# Fitting an antibody to the chromophore lyase CpcT

A lysine projects from a strand of our target, offering a binder two kinds of chemistry: a hydrocarbon stem to lie against and a positive tip to pair with. The target is the chromophore lyase CpcT/CpeT of Paulinella chromatophora, and the binder is an antibody Fv. All structures and binding effects here are computed, and none has been tested by experiment.

Target sequence: MSASLSQLVHQLSARFNNQQQAFDNPPLYAHIVVNCRPLVHLLPGSLLIEQSYAMDPLKPYRIRVLRAQTRDEKLIIFSYSLSDEQKYWGSVYEPERMLKIEEKDLQAIEGCNYIVRKKNSNFIGEVEPGCRCLVDRKGVTTYIVSKFELTNKGEMRTLDRGHNPVTHEQLWGSLGGVFEFNRTTDFSKEIPYDWIEEWKK

Starting Fv: VH: QVQLVQSGSELKKPGASVKVSCKASGYTFTSYDMNWVRQAPGQGLEWMGWINPRTGDTTYAQGFTGRFVFSLDTSVSTAYLQISSLKAEDTAVYYCAREFWSGYEYFDYWGQGTLVTVSS VL: DIQLTQSPSFLSASVGDRVTITCRASQGIDYYLAWYQQKPGKAPKLLIYYASTLQSGVPSRFSGSGSGTEFTLTISSLQPEDFATYYCQQYNNWPTFGGGTKVEIK

H: and L: mark the binder's heavy and light chains, and unprefixed residues belong to the target. Numbering runs sequentially along each chain.

Our lysine is K147. In the starting model, H:F100 and H:W101 of CDR-H3 rest against it, while H:E105 forms salt bridges with it and R117. Each mutant is built on, and compared with, the best design so far, called the parent.

## 1. H:Y32Q, L:D30R, L:Y32Q and L:Y91Q

In the presence of these four swaps, predicted binding appears greatly diminished. In the parent, H:Y32 lies against V178, both light-chain tyrosines rest on R117, and L:D30 pairs with K74. The mutant cannot be placed reliably. Losing three rings and setting arginine near a lysine could both hurt, but their effects cannot be separated. The parent stays.

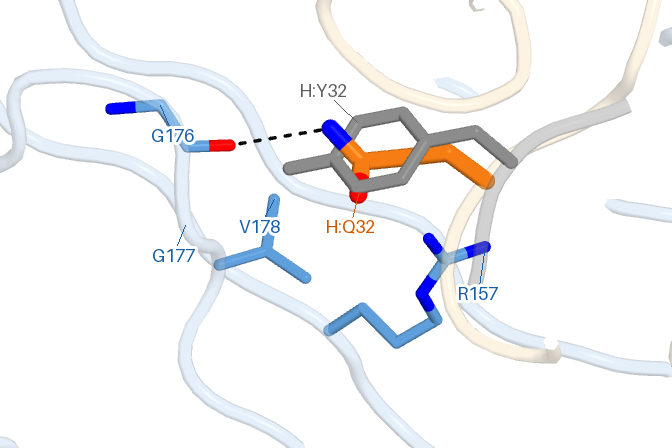
H:Y32Q near R157, G176 and V178, with the old side chain gray, the new one orange and target residues blue. In every panel, a dashed line is a polar contact in that particular model; the text counts only contacts that most of the models share.

## 2. H:W101Y and H:Y104W

With this pair, the modelled binder probably holds the target less firmly, so we keep the parent. H:Y101 retains much of the tryptophan's packing and adds hydrogen bonds to the target backbone, but gives up T158 and V178. H:W104 keeps K119 and reaches R117 and N120. Extra contacts need not mean a better fit.

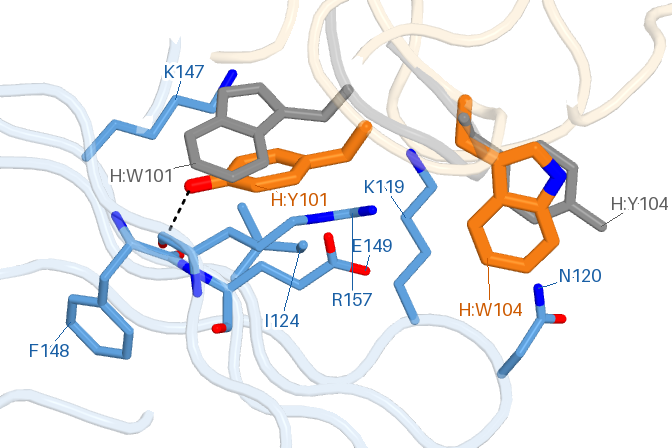
H:W101Y and H:Y104W with K119, N120, K147 and E149.

## 3. H:F100D and H:Y106D

Due to these two aspartates, the predicted interaction is undermined, and neither is kept. In the parent, H:F100 sits against K147 and L159, while H:Y106 only grazes K147. The mutant has no dependable placement, but a short, charged side chain is plausibly a poor substitute for a ring beside leucine.

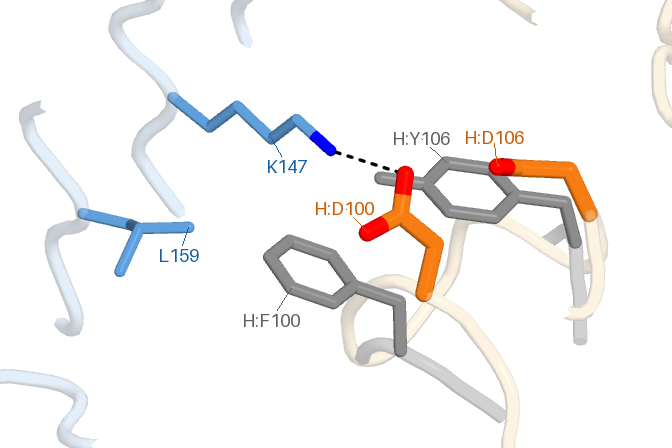
H:F100D and H:Y106D beside K147 and L159.

## 4. H:E99G, H:F100W, H:W101S and H:Y106D

Carrying these swaps, the binder is expected to attach far more firmly. H:W100 keeps K147 and L159 and takes over F148 and E149 from H:101, where the small serine now makes little contact. H:99 has no lasting contact before or after, and H:106 still only brushes K147. Glycine may let the loop settle around one large ring, though no swap is isolated. This becomes the parent.

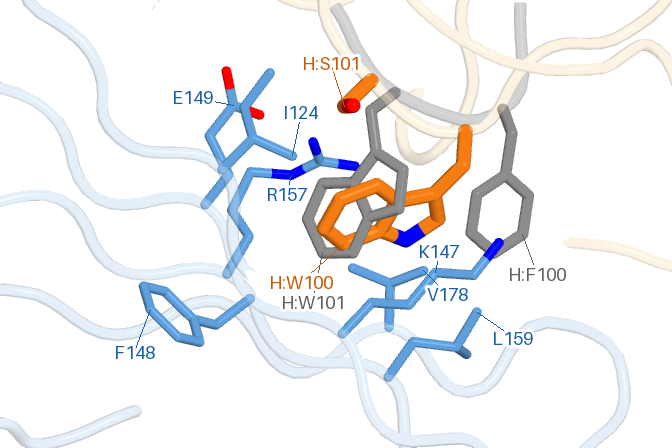
H:W101S and H:F100W among K147, F148, E149 and L159.

## 5. H:S101Y, H:E105Y and L:T53R

These swaps likely make the modelled binder neither tighter nor looser than the parent, which stays. H:Y101 reaches I124 and hydrogen-bonds to N122. H:Y105 replaces an acid close to E126 with a ring against I124 and K147. L:R53 trades contact with C131 for a salt bridge to E126. These attractive contacts do not explain the tie, though H:R98 now approaches the like-charged R161.

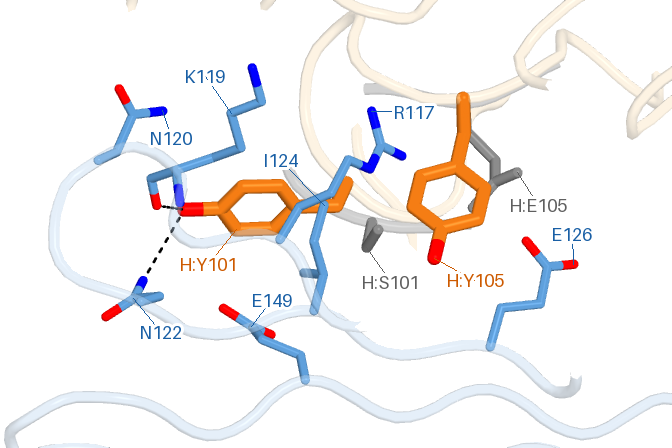
H:S101Y and H:E105Y with K119, N122, I124 and E126.

## 6. H:S101F, H:S102G and H:D106E

With this trio installed, the mutant is predicted to prove an equivalent binder. H:F101 spreads across the patch around K147, F148 and V178, but H:W100 loses F148, suggesting that the rings compete for one surface. H:G102 forfeits serine's hydrogen bond to E149, and H:E106 finds no steady partner. None is carried forward.

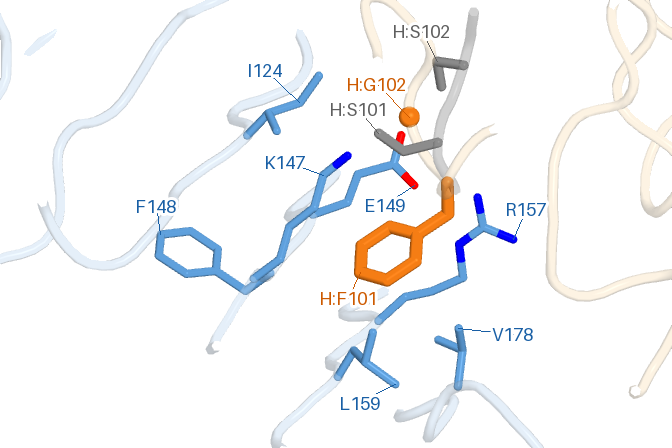
H:S101F and H:S102G near K147, F148, E149 and V178.

## 7. H:S101W

In the presence of H:S101W, computed binding appears unaffected. Where serine hardly meets the target, tryptophan covers R117, I124, E126 and K147, while H:W100 loses L159. Bulk alone at H:101 seems to buy nothing, and the parent stands.

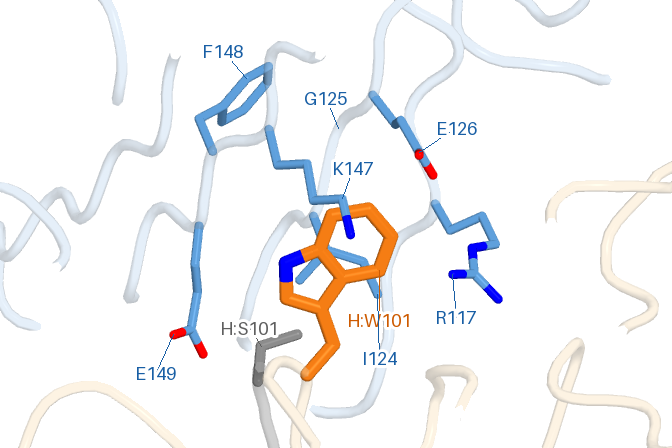
H:S101W with R117, I124, E126 and K147.

## 8. H:S101Y, L:Y31W and L:T53R

With these swaps, the modelled binder holds the target slightly more firmly. H:Y101 again meets N122 and I124, and L:R53 pairs its positive charge with E126. The larger ring of L:W31 keeps I115 and P129 and adds K74. Unlike mutant 5, this one has L:W31 and retains H:E105, so either difference could matter. It becomes the parent.

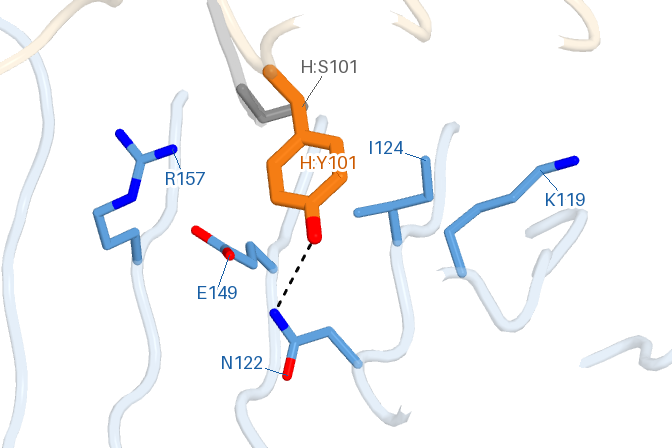
H:S101Y beside N122, I124 and E149.

## 9. H:Y104L, H:E105D, L:Y50W and L:R53F

Due to this set, the predicted interaction is severely undermined, and the parent stays. There is no trustworthy model of the new contacts, so we reason from the old. Phenylalanine cannot reproduce the bridge from L:R53 to E126, and the shorter H:D105 may miss K147. The other swaps may disturb the fit of H:Y104 on K119 and of L:Y50 along E126 to P129.

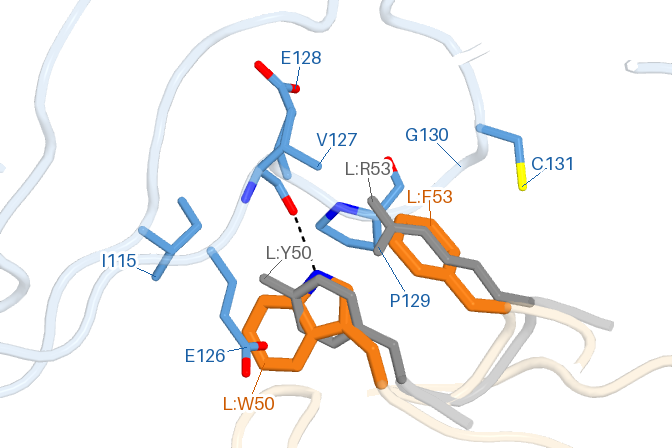
L:R53F and L:Y50W near E126, E128, P129 and C131.

## 10. H:W100F, H:S102G, H:D106E and H:Y109S

With these four installed, the mutant is predicted to prove a superior binder. H:F100 preserves nearly all of the tryptophan's contacts. Glutamate, one carbon longer than aspartate, lets H:106 form a salt bridge with K147, although it also nears the like-charged E126. H:102 and H:109 lack stable target contacts before and after. The bridge is a plausible contributor, but the credit belongs to the set, which gives us a new parent.

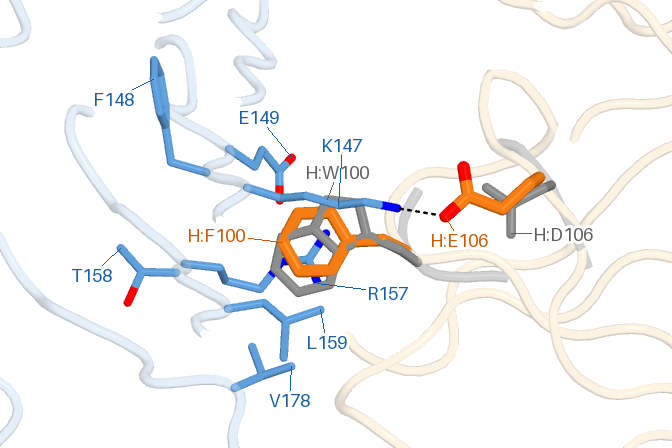
H:W100F and H:D106E with K147, F148, R157 and L159.

## 11. H:E105Y and H:S109Y

In the presence of these tyrosines, predicted binding appears unaffected. H:Y105 exchanges the salt bridge to K147 for packing against that lysine and I124, plus a hydrogen bond to the G125 backbone. H:109 still does not engage the target. We keep the parent.

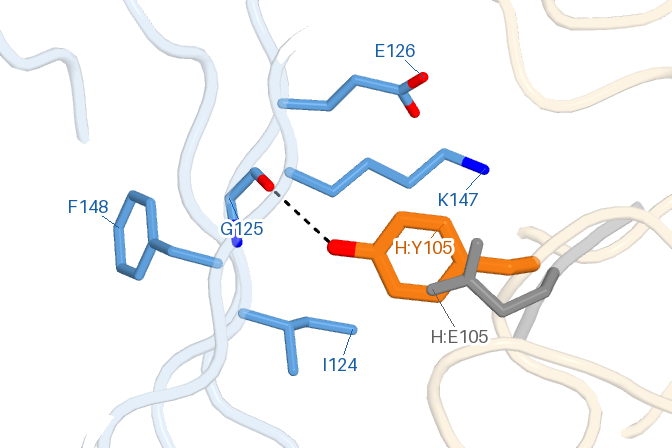
H:E105Y beside I124, G125 and K147.

## 12. H:T28I, H:Y101V and L:L54S

With these swaps, the modelled binder holds the target about as firmly as the parent, which stays. H:I28 loses the hydrogen bond to Y29. H:V101 loses those to K119 and N122 but still touches I124 and E149, and L:S54 remains against H168. Gains elsewhere, including a bridge from H:E105 to R117, may compensate.

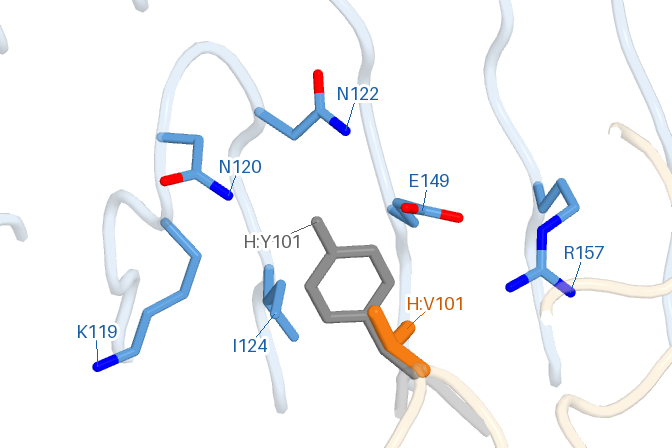
H:Y101V with K119, N122, I124 and E149.

## 13. L:N93E

Under L:N93E, the computed interaction is essentially undisturbed. Asparagine only skims K119, whereas glutamate forms a salt bridge with it. The cost of drawing charges out of water may cancel their attraction. The swap is dropped.

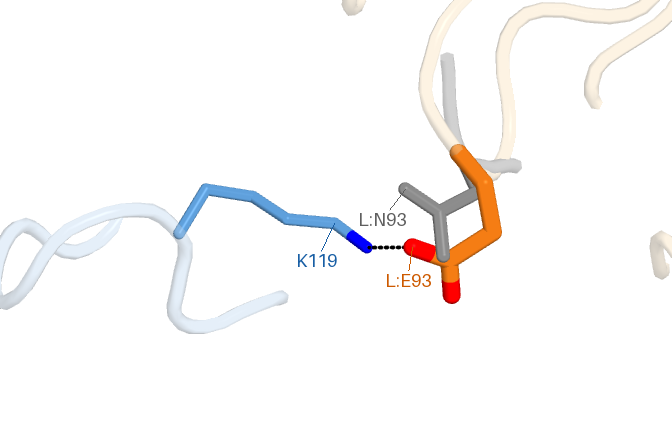
L:N93E beside K119.

## 14. H:E105Y

Carrying H:E105Y alone, the binder is expected to attach with about equal firmness. The ring lies against I124, E126 and K147, while the glutamate's salt bridge disappears and H:F100 loses L159. As in mutant 11, gains and losses seem to balance, and the parent stays.

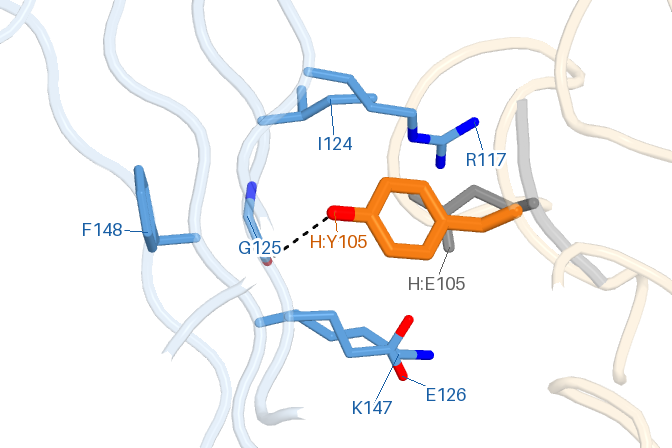
H:E105Y among I124, G125, E126 and K147.

## What this target wants

The best design is mutant 10, predicted to bind far better than the start. Its net swaps are H:E99G, H:W101Y, H:S102G, H:Y106E, H:Y109S, L:Y31W and L:T53R.

Final Fv: VH: QVQLVQSGSELKKPGASVKVSCKASGYTFTSYDMNWVRQAPGQGLEWMGWINPRTGDTTYAQGFTGRFVFSLDTSVSTAYLQISSLKAEDTAVYYCARGFYGGYEEFDSWGQGTLVTVSS VL: DIQLTQSPSFLSASVGDRVTITCRASQGIDWYLAWYQQKPGKAPKLLIYYASRLQSGVPSRFSGSGSGTEFTLTISSLQPEDFATYYCQQYNNWPTFGGGTKVEIK

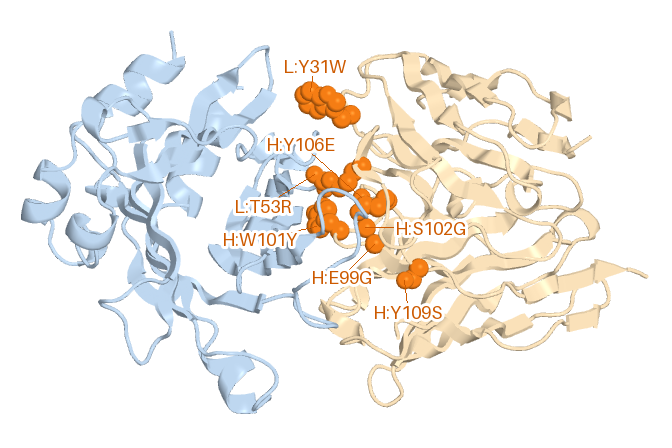
The final complex, with the target pale blue, the binder pale orange and side chains that differ from the start as orange spheres.

The predictions favor an aromatic ring at H:100 against K147, F148 and L159, with an acid within reach of the lysine's tip. H:E105 and H:E106 both supply that charge, although tyrosine serves equally at H:105. In the remodelled loop, H:101 tolerates small and large side chains.

On the light chain, the favored design places rings at L:31 and L:50 against P129 and at L:32 against R117. It also matches charges, with L:D30 facing K74 and L:R53 facing E126.

The models argue against combinations that replace contacting rings with small or polar side chains, or that break these light-chain charge pairs, though grouped swaps leave individual blame uncertain. They also give little reason to add bulk at H:101 or an acid at L:93 merely to gain a contact.